# Fitting an antibody Fv to a Streptomyces DUF2795 domain

The site on this Streptomyces DUF2795 domain-containing protein posed a problem of mixed chemistry. Its helices displayed proline, isoleucine and phenylalanine beside glutamine, lysine and aspartate, so a binder had to cover nonpolar surface while accommodating groups normally solvated by water.

Target sequence: MGKINNPIELQKALGGVDYPADRDTLVENAKKKGAKEEVVKELSALKKDRFDGPDDVSRAVFGKGG

Starting Fv: VH: QVQLVQSGAEMKKPGASVKVSCKASGYTLTHSVIHWVRQAPGQGLEWMGWIMFHIDKANYAQKFQDWVTMTRDTSINTAYMELRLRSDDTAVYYCARFDLGTDQIYLGDWGQGTLVTVSS VL: DIQMTQSPSFLSASVGDRVTITCRASQGIDDDLAWYQQKPGKAPKLLIYAASSLQRGVPSRFGGSGSGTEFTLTISSLQPEDFATYYCQQYYSLPLTFGPGTKVEIK

Predicted structure:
């Protein structure tokens, strides 16, 4: 499983994002912030394409397994 | 400007449980991840796990997996850490938080700590 | 788990001295390193994140450097309020782990 389990990694990847944001914006921001490949991959694989805030992103990343 | 206020000190015996509360005032924890960190007397800091407030999702350090439960109550803006105590669990227990989507804080806000003393 | 070590364990210094504390990780952690100050009876206070970024409200005499496995915290001119214990902490992977601390004492 290549899923992120560290919310600090996600916060680092999403710093400076202006919301609402689409998936490609999150991915580009994560690359700009130097996020690990598994973080970029997880963001790229999100099925949802519109995020209204950082809690919306964290729900998509961490809430799937719960 | 978040203030995290924890419940008061506890004295317990081995085998009892303790439930430490961590309440924010002046801001909602809706976007927060709450980490729990403990410090035994004269010792360093040890991470116990985190709870994500908005989805009630917790992740525990393996050492604590069978012993700790982290919960939250959104209606009173409060996180909880409950631990089934052993004789070596005397420590100050801290809550600490950061909000997703900020680029300024990594565990920047800490509660004042709760001393839990376990005596046989 | 990523083990963190610090040196020295204790450091005796005078007001105005330059202080350097080192932190080492058992594996590469990029720049995912924070430094905390802790005074007796108080919670840790974040000083530095991302190895070298100064947290808001922290005096500019504090600085951090390093990447990979070796990191330093420097206090360029020690002040009376800086006598405390300093911890490094990695957030590269779970579990989050802290160094054992460096106590800075008045000479």

All structures and binding effects here were computed and would need confirming by experiment. Numbering is sequential along each chain. Binder residues carry VH or VL, and residues without a chain label belong to the target. Each mutant was built on the best design so far and compared with it.

## VH L100K and VH Y106F

Predicted affinity after VH L100K and VH Y106F stood below that of the starting design. In CDR-H3, VH Leu100 had only grazed Gln11, Pro54 and Ser58, and VH Tyr106 had made no consistent contact. The mutant could not be placed reliably, leaving the cause unclear.

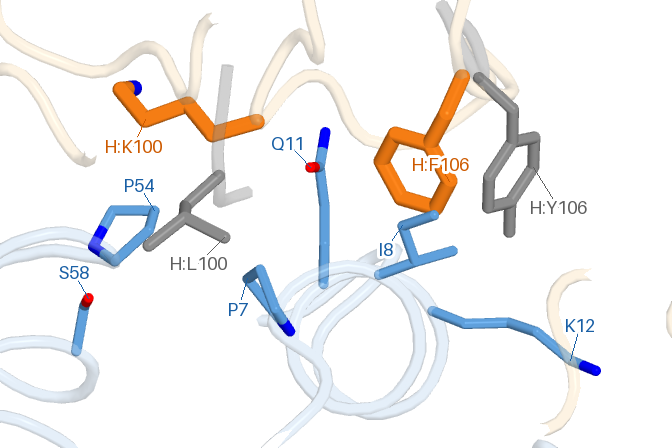
VH L100K and VH Y106F near Gln11, Pro54 and Ser58, with old side chains gray, new ones orange and target residues blue. Here and below, any dashes link polar atoms that lie close in one sampled model; some don't hold up in repeat predictions, and the text doesn't count them.

## VH V33R and VH D99F

With VH V33R and VH D99F, binding was expected to be far poorer. VH Val33 in CDR-H1 had rested against Pro7, while VH Asp99 in CDR-H3 had brushed Gln11. A long, charged arginine may have suited the proline ring badly, but the pose was uncertain and either edit could have been responsible.

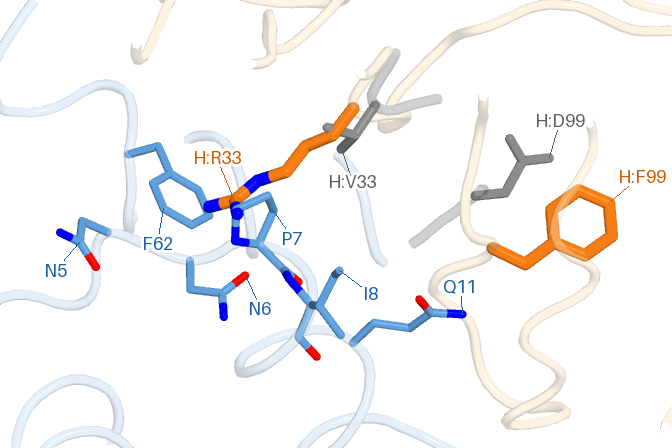
VH V33R and VH D99F laid onto the earlier design's pose, near Pro7, Ile8 and Gln11.

## VL D32K

VL D32K decreased computed affinity. VL Asp32 in CDR-L1 had formed a salt bridge with Lys12. Reversing the charge plausibly removed that attraction without compensation, although no dependable pose emerged to confirm it.

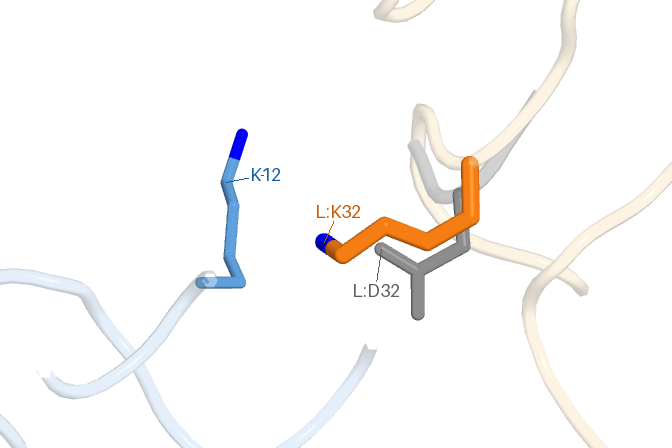
VL D32K beside Lys12.

## VL Y92W

Predicted affinity after VL Y92W stood about level with the starting design's. Both aromatic residues at this CDR-L3 position lay against Lys36 and hydrogen-bonded to it through their backbone, so the larger ring apparently added little.

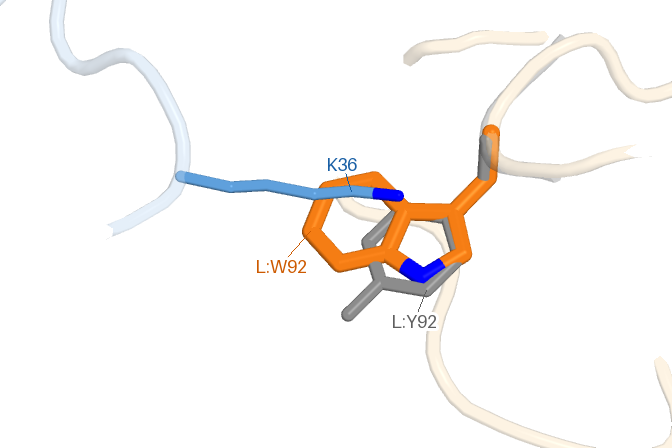
VL Y92W beside Lys36.

## VL D32R

With VL D32R, binding was expected to be comparable. Arginine gave up the salt bridge to Lys12 and lay against that like charge, but reached Glu9 for a new bridge and hydrogen-bonded to the Gly34 backbone. Elsewhere, VH Leu100 gained contact with Pro7 and VH Met52 lost Ser58. The new partners may have offset the repulsion in a way that lysine could not.

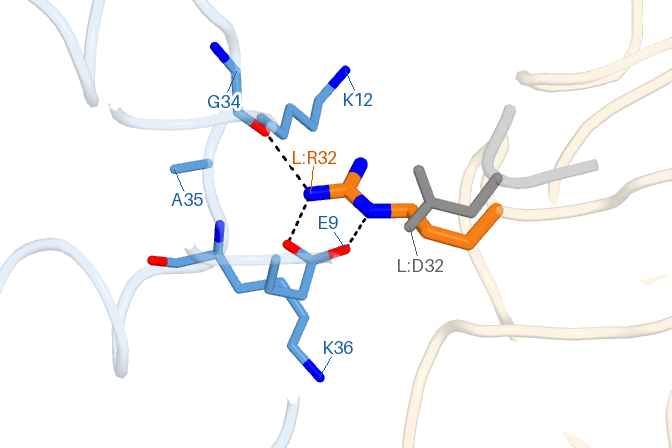
VL D32R among Glu9, Lys12 and Gly34.

## VH G101L

VH G101L left computed affinity roughly matched to the starting design's. The CDR-H3 glycine had skimmed Gln11 and Pro54, whereas leucine settled against Pro54 and Asp55. The added contact brought no evident benefit, and the starting design remained the best so far.

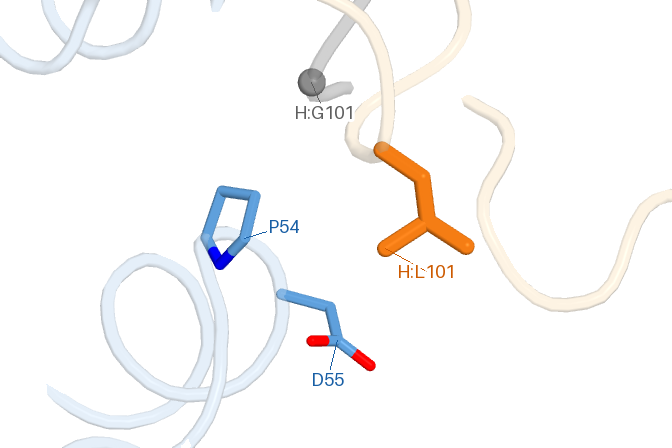
VH G101L near Pro54 and Asp55, with the old binder laid onto the new pose.

## VH F98Q

Predicted affinity after VH F98Q stood far above that of the starting design. VH Phe98 in CDR-H3 had covered Pro7, Ile8 and Gln11. Glutamine still packed against Pro7 and Ile8, and added hydrogen bonds to Gln11 and the Pro7 backbone. Its amide probably satisfied polar groups that a phenyl ring could only cover. Elsewhere, VH His35 gained contact with Ile8, the VH Gln104 backbone bonded to Gln11, and VL Asp32 packed against Lys12. The edit was carried forward.

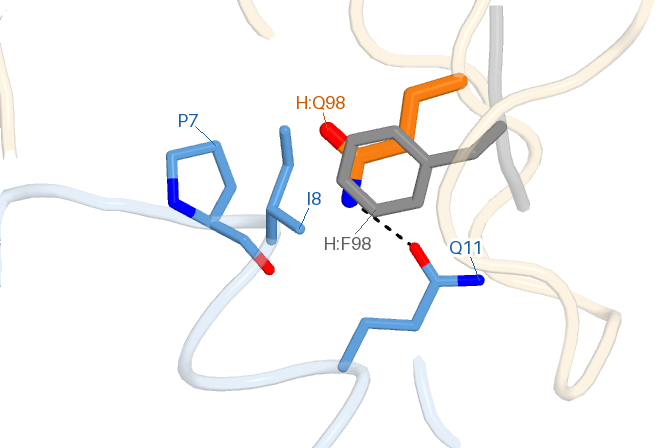
VH F98Q with Pro7, Ile8 and Gln11.

## VH I105H and VL L94V

With VH I105H and VL L94V, binding was expected to be better. VH Ile105 in CDR-H3 had contacted Ile8 and Lys12, while histidine lay against Gln11 and Lys12, perhaps a better match for those polar neighbors. In CDR-L3, valine retained leucine's contacts with Asn5 and Asn6. This mutant alone could not separate the edits, and both were kept.

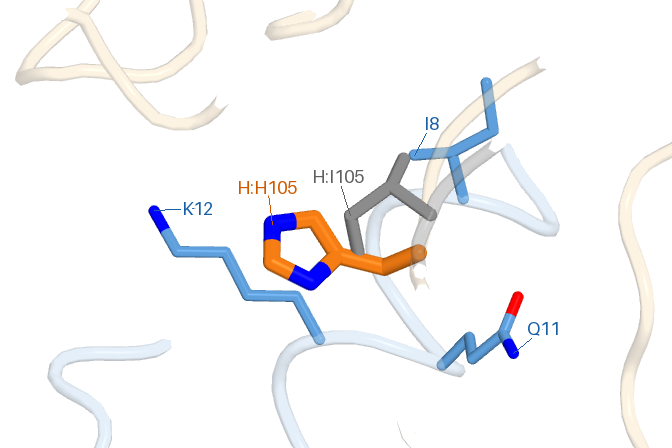
VH I105H with Ile8, Gln11 and Lys12.

## VH F53I

VH F53I increased computed affinity over the best design so far. Neither residue at this CDR-H2 position touched the target consistently, but VH Lys57 gained a hydrogen bond to the Phe62 backbone. The benefit may therefore have come indirectly, through the shape of the loop. The edit was kept.

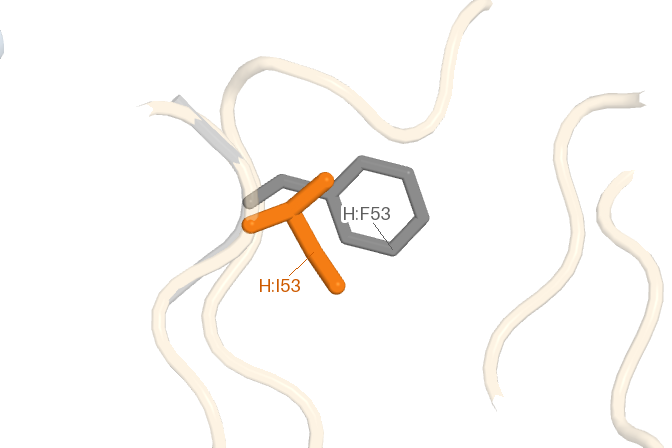
VH F53I, with no target residue close enough to be drawn.

## VH H35M and VH W50V

Predicted affinity after VH H35M and VH W50V stood far below that of the best design so far. Methionine lost histidine's contact with Ile8. Valine, in CDR-H2, still met Pro7 but lacked tryptophan's contact with Phe62 and its hydrogen bond to the Asn5 backbone. VH Gln98 also let go of Pro7, and VH Met52 shifted from Ser58 to Pro7. A new bond from VH Asn59 to the Asn5 backbone apparently could not make up for the combined losses.

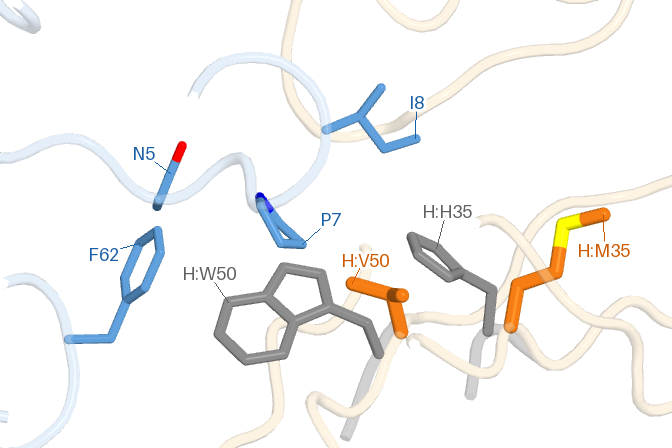
VH H35M and VH W50V with Asn5, Pro7, Ile8 and Phe62.

## VH D99L

With VH D99L, binding was expected to be poorer. The backbone hydrogen bond from this position to Gln11 survived, so direct contacts did not explain the decline. VH His105 lost a contact it had by then made with Ile8, suggesting a shift in CDR-H3.

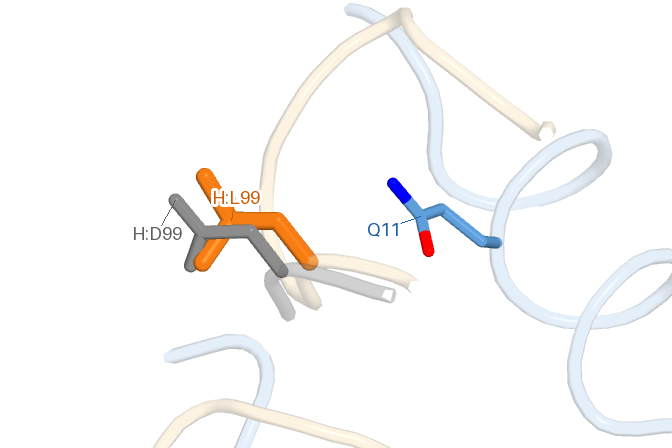
VH D99L beside Gln11.

## VH M52V

VH M52V sharply decreased computed affinity. VH Met52 in CDR-H2 had spanned Ser58 and Phe62. Short, branched valine probably lacked the reach of flexible methionine, although the mutant's pose was too uncertain to show this.

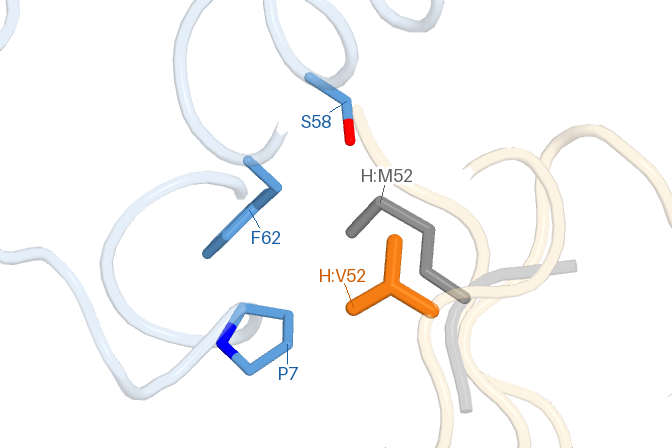
VH M52V near Pro7, Ser58 and Phe62.

## VH D103E

Predicted affinity after VH D103E stood about level with that of the best design so far. The longer acid in CDR-H3 lost contact with Gly15 but preserved the hydrogen bond to the Gly16 backbone, which may have mattered more. Aspartate was retained.

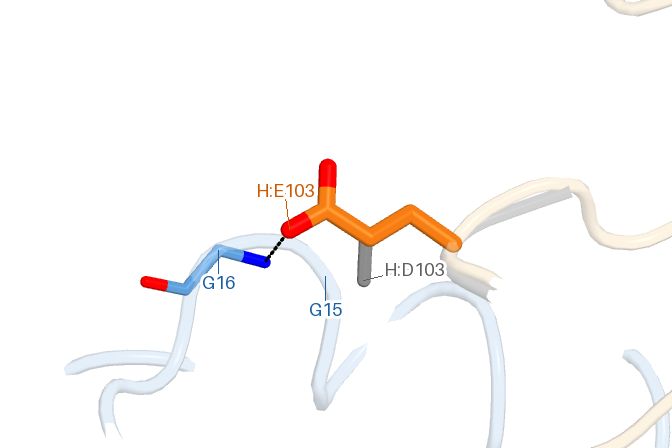
VH D103E beside Gly15 and Gly16.

## VH L100V

With VH L100V, binding was expected to be poorer. Both residues made only glancing contact with the target, yet Gln11 lost its hydrogen bonds to VH Gln98 and to the backbones of VH Asp99 and VH Gln104. Leucine probably helped hold CDR-H3 in shape around Gln11.

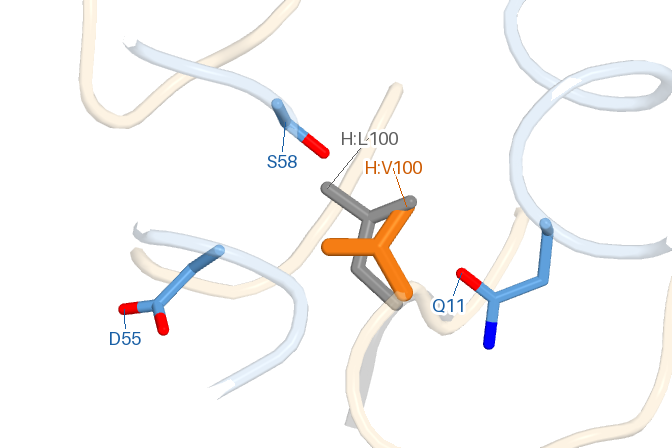
VH L100V near Gln11, Asp55 and Ser58.

## VH D103M and VH H105I

VH D103M with VH H105I greatly decreased computed affinity. VH Asp103 had touched Gly15 and bonded to the Gly16 backbone, while VH His105 had contacted Ile8, Gln11 and Lys12. Nonpolar replacements may have suited this largely polar stretch badly, but there was no trustworthy pose and neither edit was tested alone.

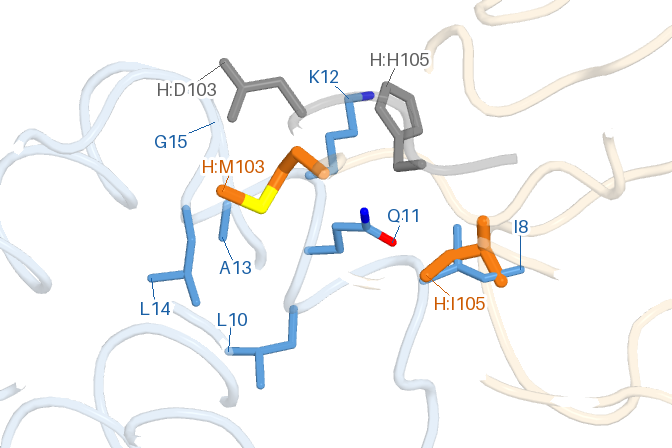
VH D103M and VH H105I laid onto the earlier design's pose, near Ile8, Gln11, Lys12 and Gly15.

## VH N59H

Predicted affinity after VH N59H stood roughly level with that of the best design so far. Histidine turned a faint CDR-H2 contact with Asn5 into firmer packing, with no apparent return. The edit was not kept.

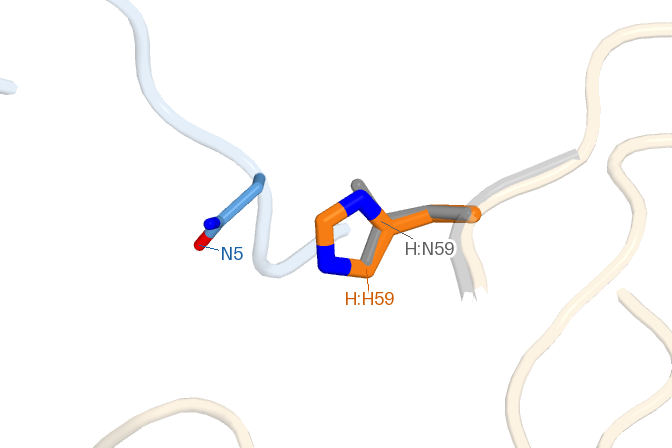
VH N59H beside Asn5.

## VL V94L

With VL V94L, binding was expected to be comparable. The restored leucine touched Asn5 and Asn6 as valine had, and VL Leu96 gained contact with Ile8. This reversal suggested that VH I105H had supplied most of the earlier paired gain. Valine stayed.

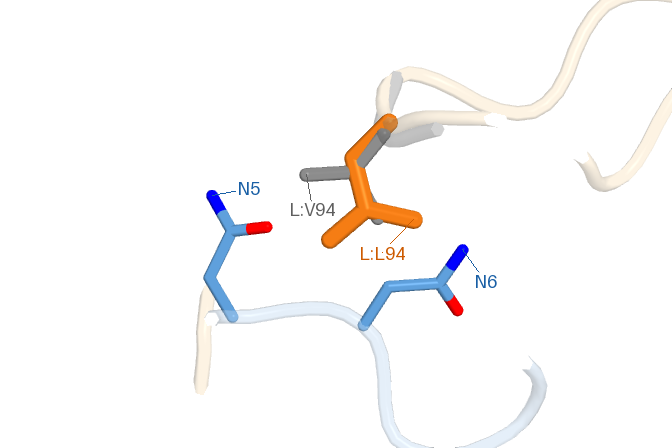
VL V94L beside Asn5 and Asn6.

## VH Q98M and VH D99G

VH Q98M with VH D99G steeply decreased computed affinity. Methionine covered Pro7, Ile8 and Gln11 without glutamine's hydrogen bonds, while glycine kept the backbone bond to Gln11. VH His35 lost Ile8, and VH Trp50 lost Asn5 and Phe62, although new packing appeared on Asn6, Pro7 and Ile8. Both the missing amide and a more flexible loop could have contributed.

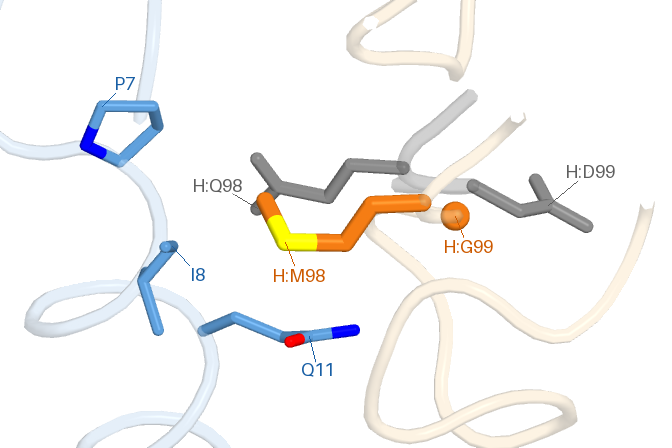
VH Q98M and VH D99G with Pro7, Ile8 and Gln11.

## The final design and what the target wants

The best design overall carried VH F53I, VH F98Q, VH I105H and VL L94V. It was predicted to bind far better than the start, with a confidently modelled interface.

Final Fv: VH: QVQLVQSGAEMKKPGASVKVSCKASGYTLTHSVIHWVRQAPGQGLEWMGWIMIHIDKANYAQKFQDWVTMTRDTSINTAYMELRLRSDDTAVYYCARQDLGTDQHYLGDWGQGTLVTVSS VL: DIQMTQSPSFLSASVGDRVTITCRASQGIDDDLAWYQQKPGKAPKLLIYAASSLQRGVPSRFGGSGSGTEFTLTISSLQPEDFATYYCQQYYSVPLTFGPGTKVEIK

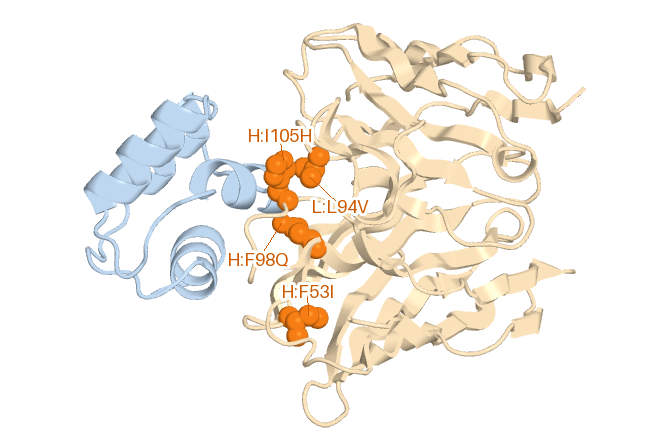
The final complex, with the target pale blue, the binder pale orange and side chains that differ from the start as orange spheres.

The predictions favored a binder that covered Pro7 and Ile8 while surrounding Gln11 with hydrogen bonds. That meant an amide at VH 98 and probably histidine at VH 105. They also favored VH Asp99, VH Leu100 and VH Ile53, whose side chains seemed to act through loop shape.

Around Phe62, the preferred side chains were large and mostly nonpolar: VH Met52 and probably VH Trp50. The polar edges were met by VL Asp31 and VL Asp32 at Lys12, and by either acid at VH 103 against the Gly16 backbone. VH His31, VH His54 and VH Ile55 engaged the helix running from Asp55 to Phe62, but were never varied.

Extra bulk at VL 92, VL 94, VH 59 or VH 101 made little predicted difference. The predictions disfavored shortening VH Met52 or VH Leu100 to valine, and placing lysine at VL 32, where arginine found other partners and was tolerated. They also argued against exchanging polar CDR-H3 side chains for nonpolar ones, though much of that evidence came from paired edits.